Engineer: The target is an O-methyltransferase from Streptomyces: MDDSPLRHPAVAATIRARNAVLGFNGSCQDRTGALLRTLAALKPGGRLLELGTGTGAGTAWILDGMSPDARLVTVEQDPELAAVAGDLFRSDPRVELVVDDLQRWLPHQRTQTFDFVFVDCRLAKQRHEAVLSLLRPGAVYVADDLHPGSGWGAQDVVARDEYLATLAADPRLRPTLLGWSSGLVVAAVDGHG

The starting design is a 63-residue minibinder: MRLRIRFNDREHYITFADSNYEIEDFKIKDKDKDGKPYVEYKRKGKTYRIIFDNGKEIIEQID

Structure prediction before any mutation:
């Protein structure tokens, strides 16, 4: 069965064109985006988090699933990438774009305030406890790019396996691995506590 | 959109949401020619720069 997305966010073609001009290849796959949209739609009025805005591909998909009263915080440390995303979404009142170093940003956030996280950068994978502490019971946790990519060396495979072991060992999570798209983990934060 | 920027341990804000004004040519730079961070945009045909210097936001029209 062809599982290409049934429809795309309006800005998807613009993002693809800008990525080509910039030489940026860090955007999530369209299949991943469509899943993010579906999961975001399960959080009406929710507070959603994206760690690694990039040029805004994941951002666009997440926003396309969000209710009008939901809010998205998206964090990007590279101001040039953040400006590309900011230009696309400046008229959307649901978006808070944060330009900051994640190592400095994460410790200052209130715990248990997010209903959804998309972990879209290496640092967020490396700072597992800090990210988990931000999530409410019942939150959705998604990470992508778990299949070996172009240019992966042995160190990248080791880092991926260590990350998966960390997720598997965390009693707060109910993770499911998907060999689909770029290789995904989708997890729920345990609601009993 | 609400934009929150941290440069040199200071947090800065620009709010675009729920406005009747139009913003074009939006740029975020961590250094200008003097090593200072800035945001640049057009509004109503004029170009503005926000400079984050000595813990203050300075907004100036540059054209």
């Amino acid at each position: 069965m062809d599982d290409s997305p049934l429809r795309h966010p309006a800005v998807a073609a613009t993002i693809r064109a800008r990525n080509a001009v910039l030489g940026f290849n860090g955007s999530c796959q369209d299949r991943t985006g469509a899943l993010l949209r579906t999961l975001a739609a399960l959080k009406p009025g929710g507070r959603l988090l994206e760690l690694g805005t990039g040029t805004g591909a994941g951002t666009a998909w997440i926003l396309d699933g969000m209710s009008p009263d939901a809010r998205l915080v998206t964090v990007e440390q590279d101001p040039e990438l953040a400006a590309v995303a900011g230009d696309l979404f400046r008229s959307d009142p649901r978006v808070e774009l944060v330009v900051d170093d994640l190592q400095r940003w994460l410790p200052h956030q209130r715990t248990q305030t997010f209903d959804f996280v998309f972990v879209d950068c290496r640092l967020a994978k490396q700072r597992h406890e800090a990210v988990l502490s931000l999530l409410r019971p019942g939150a959705v946790y998604v990470a992508d790019d778990l299949h070996p990519g172009s240019g992966w060396g042995a160190q990248d495979v080791v880092a991926r396996d260590e990350y998966l072991a960390t997720l598997a060992a965390d009693p707060r999570l109910r993770p499911t691995l998907l060999g689909w798209s770029s290789g995904l983990v989708v997890a729920a934060v345990d609601g009993h506590g | 959109m609400r934009l929150r920027i941290r440069f040199n341990d200071r947090e800065h804000y620009i709010t675009f949401a729920d406005s009747n004004y139009e913003i074009e040519d939006f740029k975020i730079k961590d250094k200008d020619k003097d090593g200072k961070p800035y945001v640049e945009y057009k509004r109503k045909g004029k170009t503005y720069r926000i400079i984050f210097d000595n813990g203050k936001e300075i907004i100036e029209q540059i054209d």

Where do they meet?

Analyst: The binder's first strand pairs with the target strand running from V95 to D100, with binder M1 nestled among target G86, F89, R90, V95 and L97. The binder's third strand and the following loop cover the target's helical face from P79 to R90. All structures and outcomes here are computational predictions, and none comes from an assay.

Engineer: What do E24->T and F26->I do in the binder's third strand?

Analyst: Computed binding goes up. Binder F26 lies against target A83 and G86, whereas I26 meets R90 and makes a backbone hydrogen bond to D87. T24 grazes D87 as well as R90. Both new residues branch near the backbone, which suits a strand, but their effects can't be separated. This becomes the current lead.

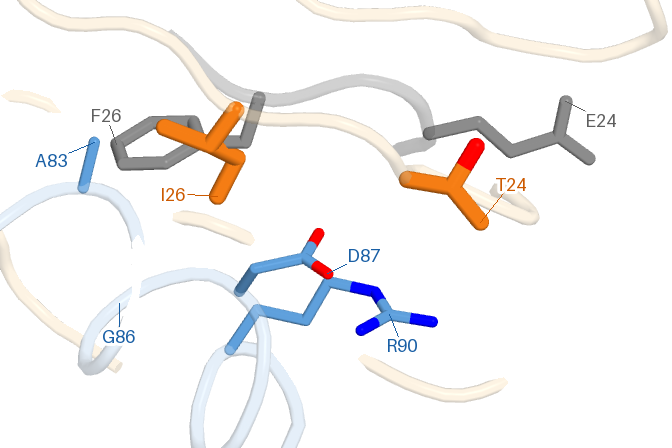
F26->I and E24->T near target A83, G86, D87 and R90, with old side chains gray, new ones orange and target residues blue. Each close-up shows one of several predicted models, with close polar atoms joined by dashes; the text counts only contacts that most of the models share.

Engineer: And R6->Y, in the first strand?

Analyst: That is a poorer predicted binder. Tyrosine still touches target D100 and R104 and keeps the backbone bond to V99, but arginine's salt bridge to D100 goes, as does binder D9's to R104. Here those losses may outweigh removing a positive charge beside R104.

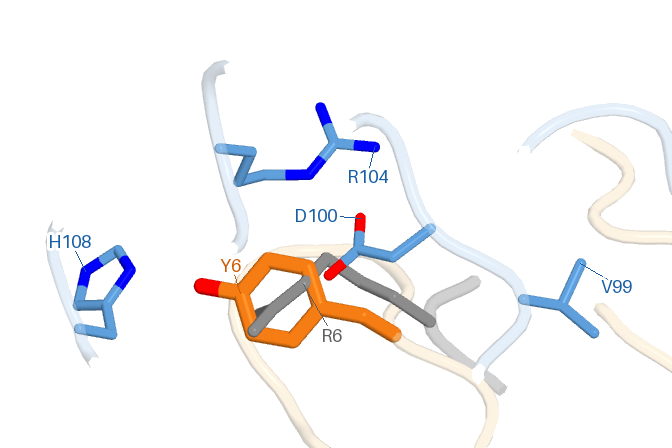
R6->Y beside target V99, D100, R104 and H108.

Engineer: How about M1->L with I28->W?

Analyst: Computed binding drops sharply, and the binder has no reliable placement. In the current lead, M1 fills the site by target F89 and L97, and I28 touches the helical face. Branched leucine may fit worse than flexible methionine, or tryptophan may be too bulky.

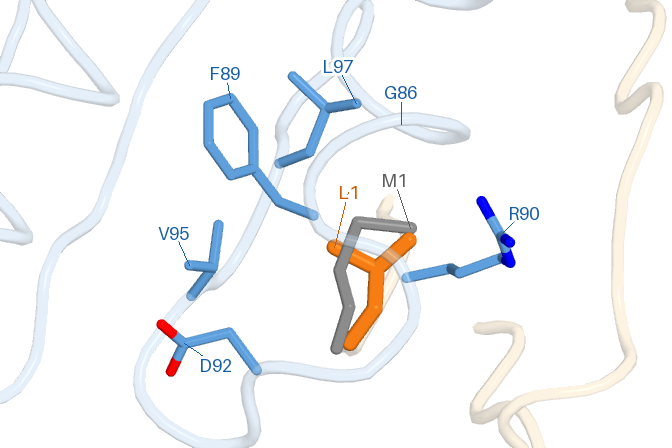
M1->L among target G86, F89, R90, D92, V95 and L97.

Engineer: What does G35->K do in a binder loop?

Analyst: It makes a better predicted binder, though neither residue holds a contact with the target. Elsewhere, binder S19 and Y21 gain backbone hydrogen bonds to target R90, while I23 gives up its own and reaches A83. Binder R6's backbone bond to V99 and D9's salt bridge to R104 disappear. The effect looks indirect, perhaps through loop shape. K35 joins the current lead.

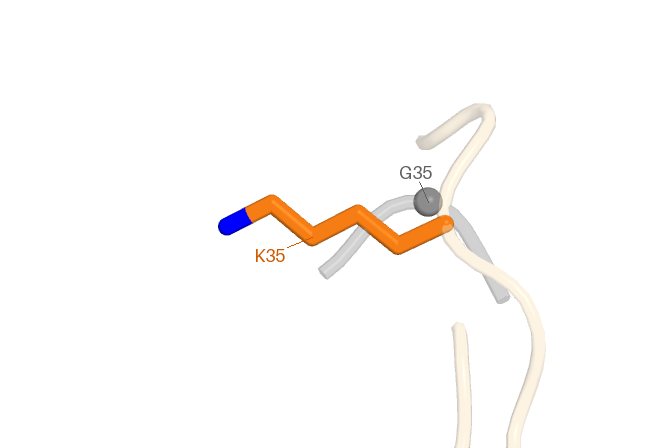
G35->K, with no target residue close enough to draw.

Engineer: Suppose R6->Y comes with F52->L?

Analyst: Computed binding rises. Y6 rests against target D100 and R104, losing both arginine's salt bridge and its repulsion. Position 52, in the binder's fifth strand, stays off the target. Tyrosine was unfavorable earlier, so L52 or the arrangement that came with K35 may make the difference. Both changes enter the current lead.

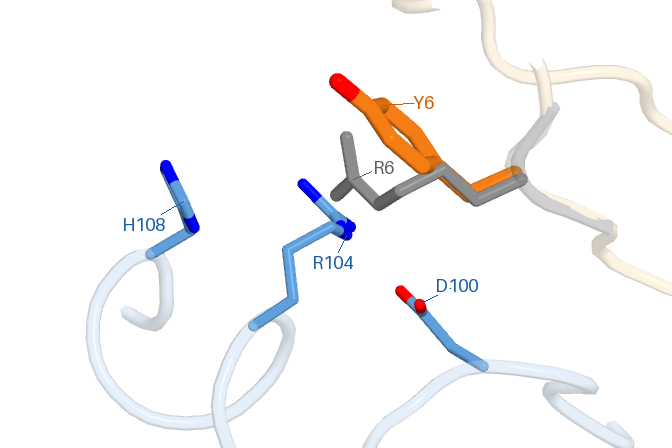
R6->Y near target D100, R104 and H108.

Engineer: What about I23->V and D30->P?

Analyst: Together they give a much poorer predicted binder. The shorter valine keeps target G86 and D87 but no longer reaches A83. Position 30 is in a loop off the interface, where proline could strain the backbone. Either may contribute.

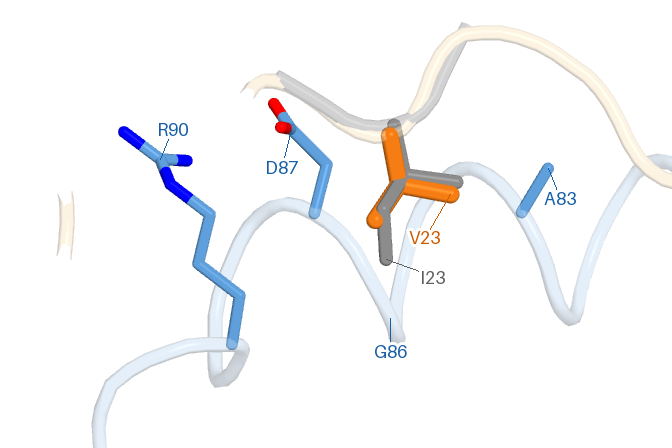
I23->V by target A83, G86, D87 and R90.

Engineer: Does F7->Y matter?

Analyst: Computed binding is essentially unchanged. Although it belongs to the first strand, neither ring settles against the target, so the added hydroxyl has no evident partner there. The current lead keeps F7.

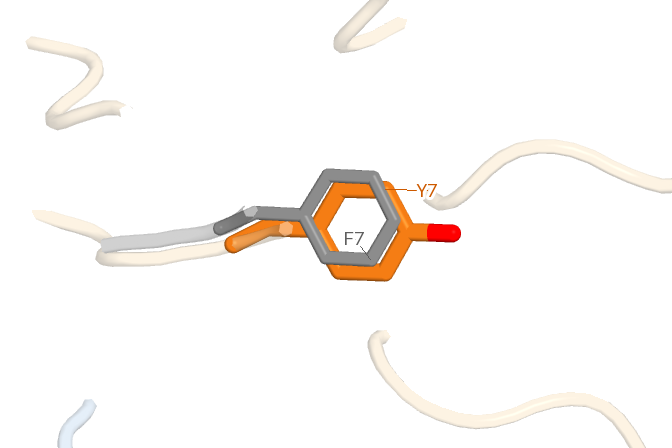
F7->Y, with no target residue near enough to show.

Engineer: And I5->Y with Y6->A?

Analyst: Computed binding falls steeply. Binder I5 sits against target V99, which Y5 only brushes, and alanine is too short to cover D100 and R104 as Y6 does. Binder I28 also leaves P79. Loosening neighboring positions on the paired strand plausibly explains the drop.

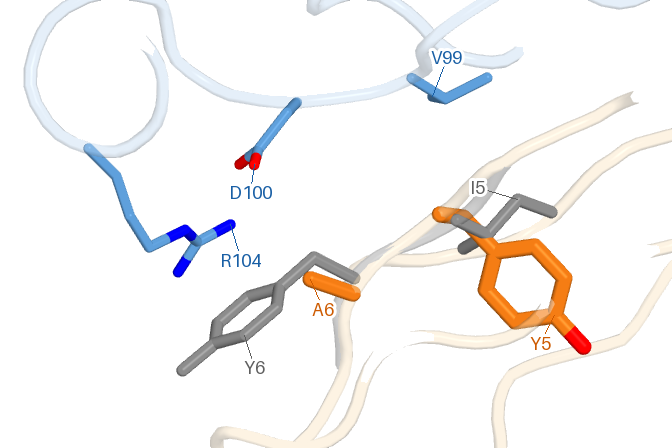
I5->Y and Y6->A opposite target V99, D100 and R104.

Engineer: What happens with M1->R and L3->Y?

Analyst: The result is a far poorer predicted binder, with no dependable docked position. M1 and L3 both supply nonpolar contact with target L97. Arginine would bring charge into a greasy site beside R90, and tyrosine could crowd it, though neither is tested alone.

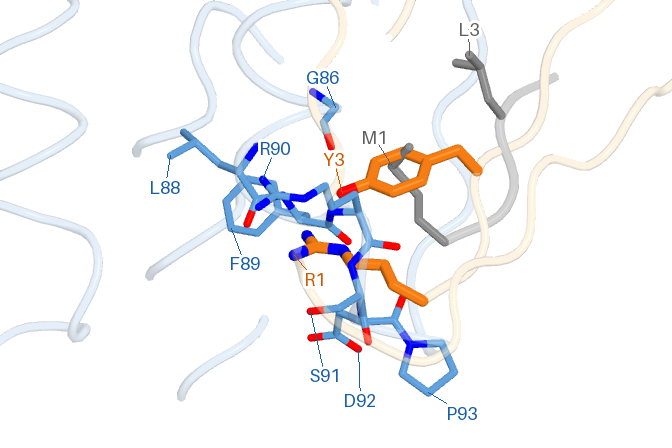
M1->R and L3->Y, overlaid on the earlier design's pose, near target G86, L88, F89, R90, S91, D92 and P93.

Engineer: How does the design with Y6->L and A17->W fare?

Analyst: Its computed binding goes down. Leucine still touches target D100 and R104, and W17, in a loop, only skims R90 and S91, as alanine does. The contacts don't explain the loss, although leucine may suit those charged neighbors less than a polar ring.

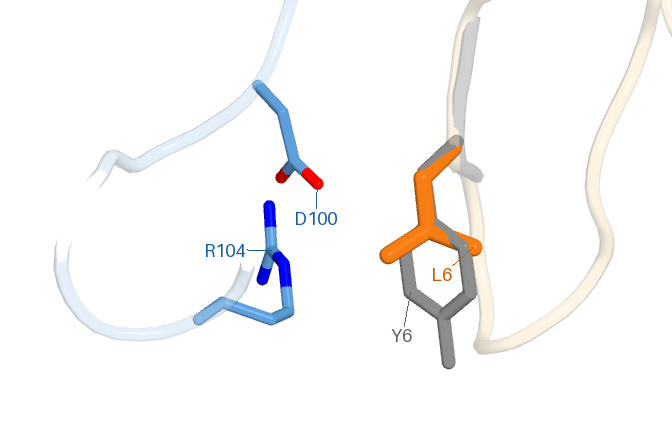
Y6->L beside target D100 and R104.

Engineer: What about Y6->R with E22->D?

Analyst: Computed binding stays about level. R6 touches target D100 and R104, but brings like charges together without regaining its salt bridge. In the third strand, D22 turns a glancing contact with R90 into a salt bridge while sitting near acidic D87. Attraction and repulsion may cancel, and the current lead stands.

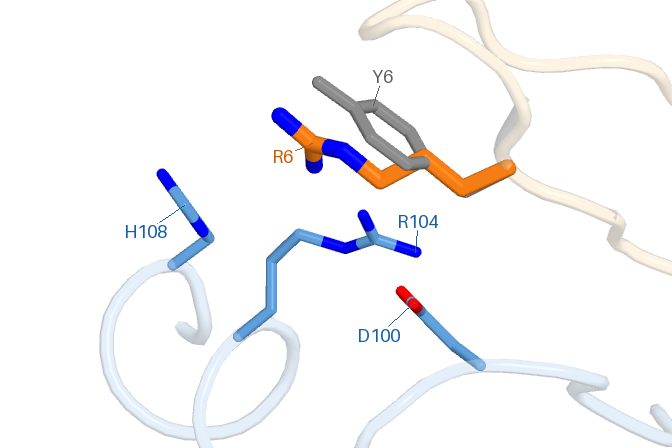
Y6->R near target D100, R104 and H108.

Engineer: And Y21->D with K56->E?

Analyst: Computed binding goes down a long way. Loop residue 21 trades its backbone bond to target R90 for a salt bridge, plus a hydrogen bond to S91. Position 56 remains off the target. Binder I23, D25 and I26 gain backbone bonds, but S19 loses its bond to R90, and I23 leaves A83 and G86. The new polar contacts may not repay the lost packing.

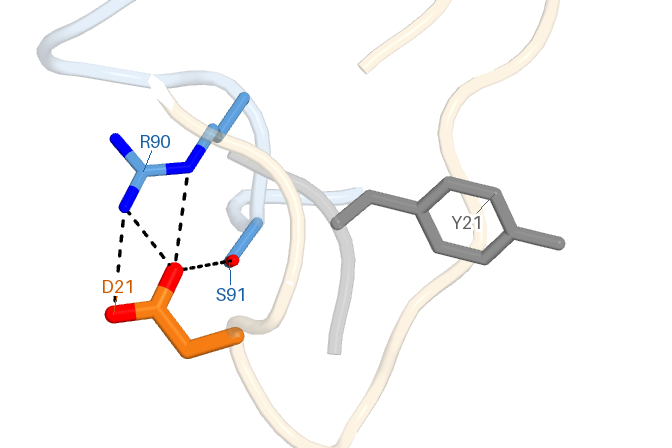
Y21->D by target R90 and S91, with the old binder overlaid on the new pose.

Engineer: What comes of R2->Y and I28->P?

Analyst: A much poorer predicted binder, whose position is uncertain. In the current lead, R2 pairs its backbone with target V95 and L97, and I28 touches P79 and V99. Tyrosine could in principle keep those backbone bonds, while proline may distort the loop, but the cause is unresolved.

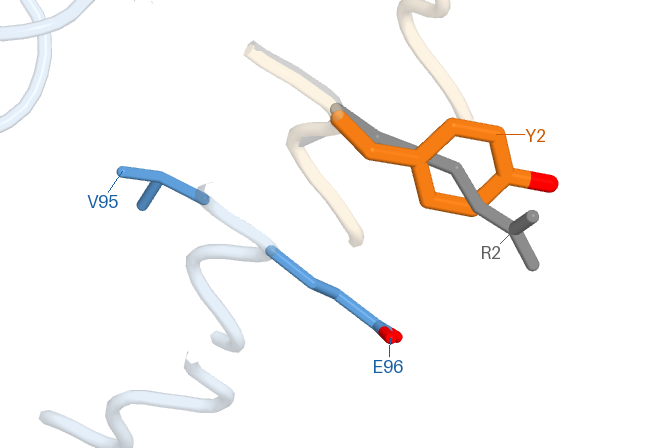
R2->Y near target V95 and E96.

Engineer: How about D18->E and S19->T, in the loop by target R90?

Analyst: Computed binding drops markedly. E18 loses aspartate's faint contact with R90 and S91. T19 bonds to R90's backbone, replacing the bond from S19's own backbone. Farther away, binder R4 stops resting against E96 and V98, and Y6 swaps R104 for V98, while binder R10 reaches R104. Small loop changes seem to unsettle the first strand.

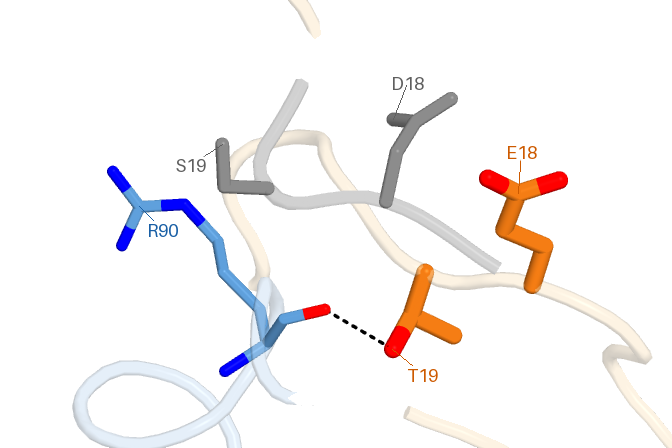
S19->T and D18->E near target R90, with the old binder overlaid on the new pose.

Engineer: What does I23->V do alone?

Analyst: It is a poorer predicted binder. Valine keeps target A83, G86 and D87, including the backbone bond, so one methyl group less may simply fill the space less well. The larger fall with D30->P suggests that the proline adds its own cost.

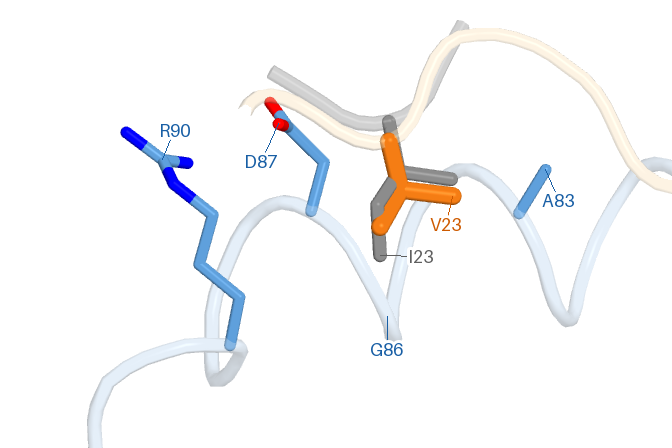
I23->V against target A83, G86, D87 and R90.

Engineer: And E11->D, in the second strand?

Analyst: Computed binding falls heavily. The shorter acid loses a slight touch on target R104. Again binder R4 loses its packing against E96 and V98, and Y6 moves from R104 to V98. That shift may matter more than the direct contact, perhaps because aspartate is less suited to strands.

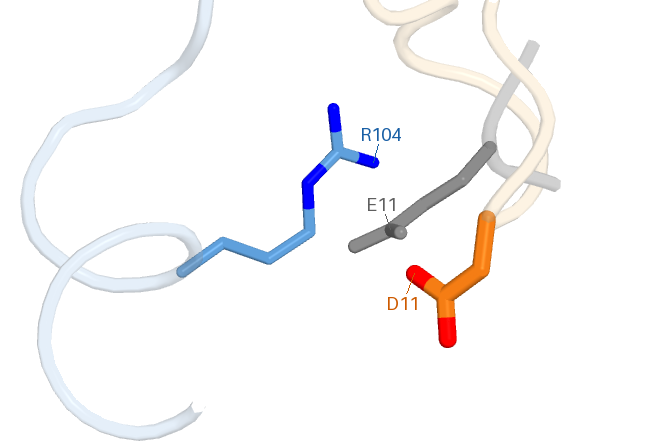
E11->D near target R104, with the old binder overlaid on the new pose.

Engineer: What about M1->F with R2->E?

Analyst: Computed binding goes down. F1 meets the same target residues as methionine but loses the backbone bond to R90. E2 keeps the strand pairing while placing a negative charge by target E96. Binder F16 leaves R90, though S19 and Y21 gain contacts with that loop. Either the rigid ring or the repulsion could be responsible.

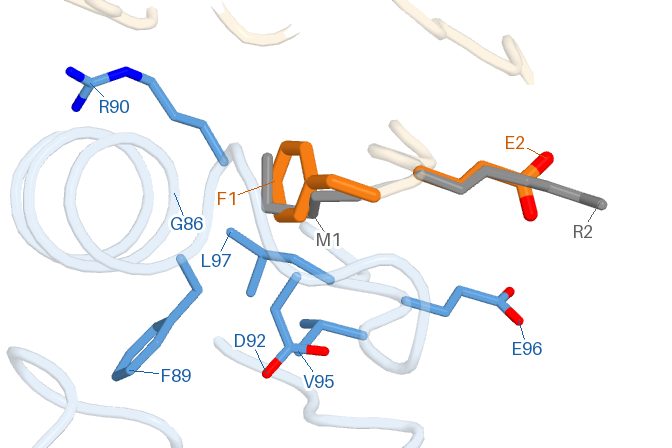
M1->F and R2->E among target G86, F89, R90, D92, V95, E96 and L97.

Engineer: What does P37->I do?

Analyst: It gives a far poorer predicted binder. Neither residue at this loop position engages the target, yet binder I28 loses target V99. Proline may hold the loop in a shape that positions I28, though the contacts say little about so large a loss.

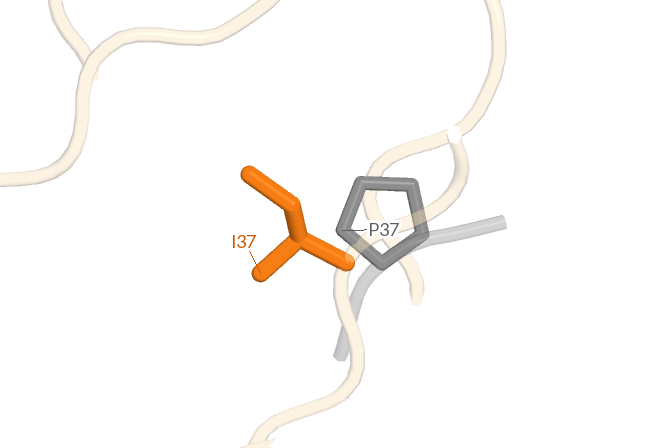
P37->I, with no target residue within drawing range.

Engineer: Which design is best overall?

Analyst: The one carrying R6->Y, E24->T, F26->I, G35->K and F52->L. It is a far better predicted binder than the start, with a confidently modelled interface in which I26 now lies against target P79, A82 and A83. Its sequence is: MRLRIYFNDREHYITFADSNYEITDIKIKDKDKDKKPYVEYKRKGKTYRIILDNGKEIIEQID

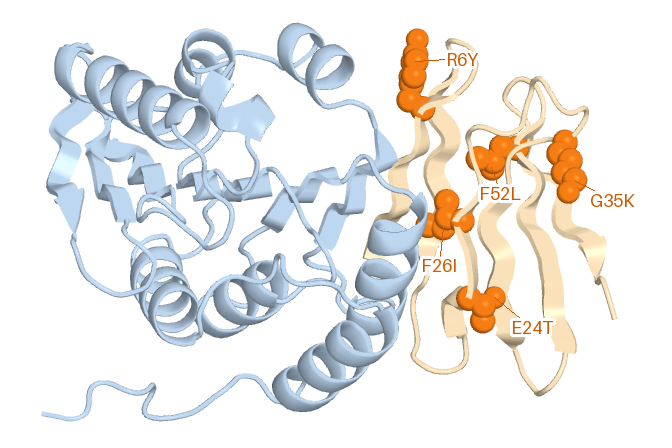
The final complex, with the target pale blue, the binder pale orange and side chains that differ from the start as orange spheres.

Engineer: So what does this target want from a binder?

Analyst: The predictions favor a strand paired with target V95 to V99. Along it, they favor methionine at binder position 1 in the site by F89, aliphatic L3 and I5 against L97 and V99, and positively charged R4 opposite E96. Position 6 appears to need a long side chain over D100 and R104, with tyrosine or arginine suiting different backgrounds.

On the helical face, they favor isoleucines at binder positions 23, 26 and 28, with valine apparently too small at 23. Binder F16 rests against target R90, which the backbones of S19 and Y21 also hold. Binder E11, K35 and P37 are worth keeping despite little or no direct contact.

Designs with charge or bulk at position 1, an acid beside target E96, or proline at 28 or 30 all have lower computed binding, although those changes come paired with others. The predictions also argue against trading close packing on the helix for an extra salt bridge.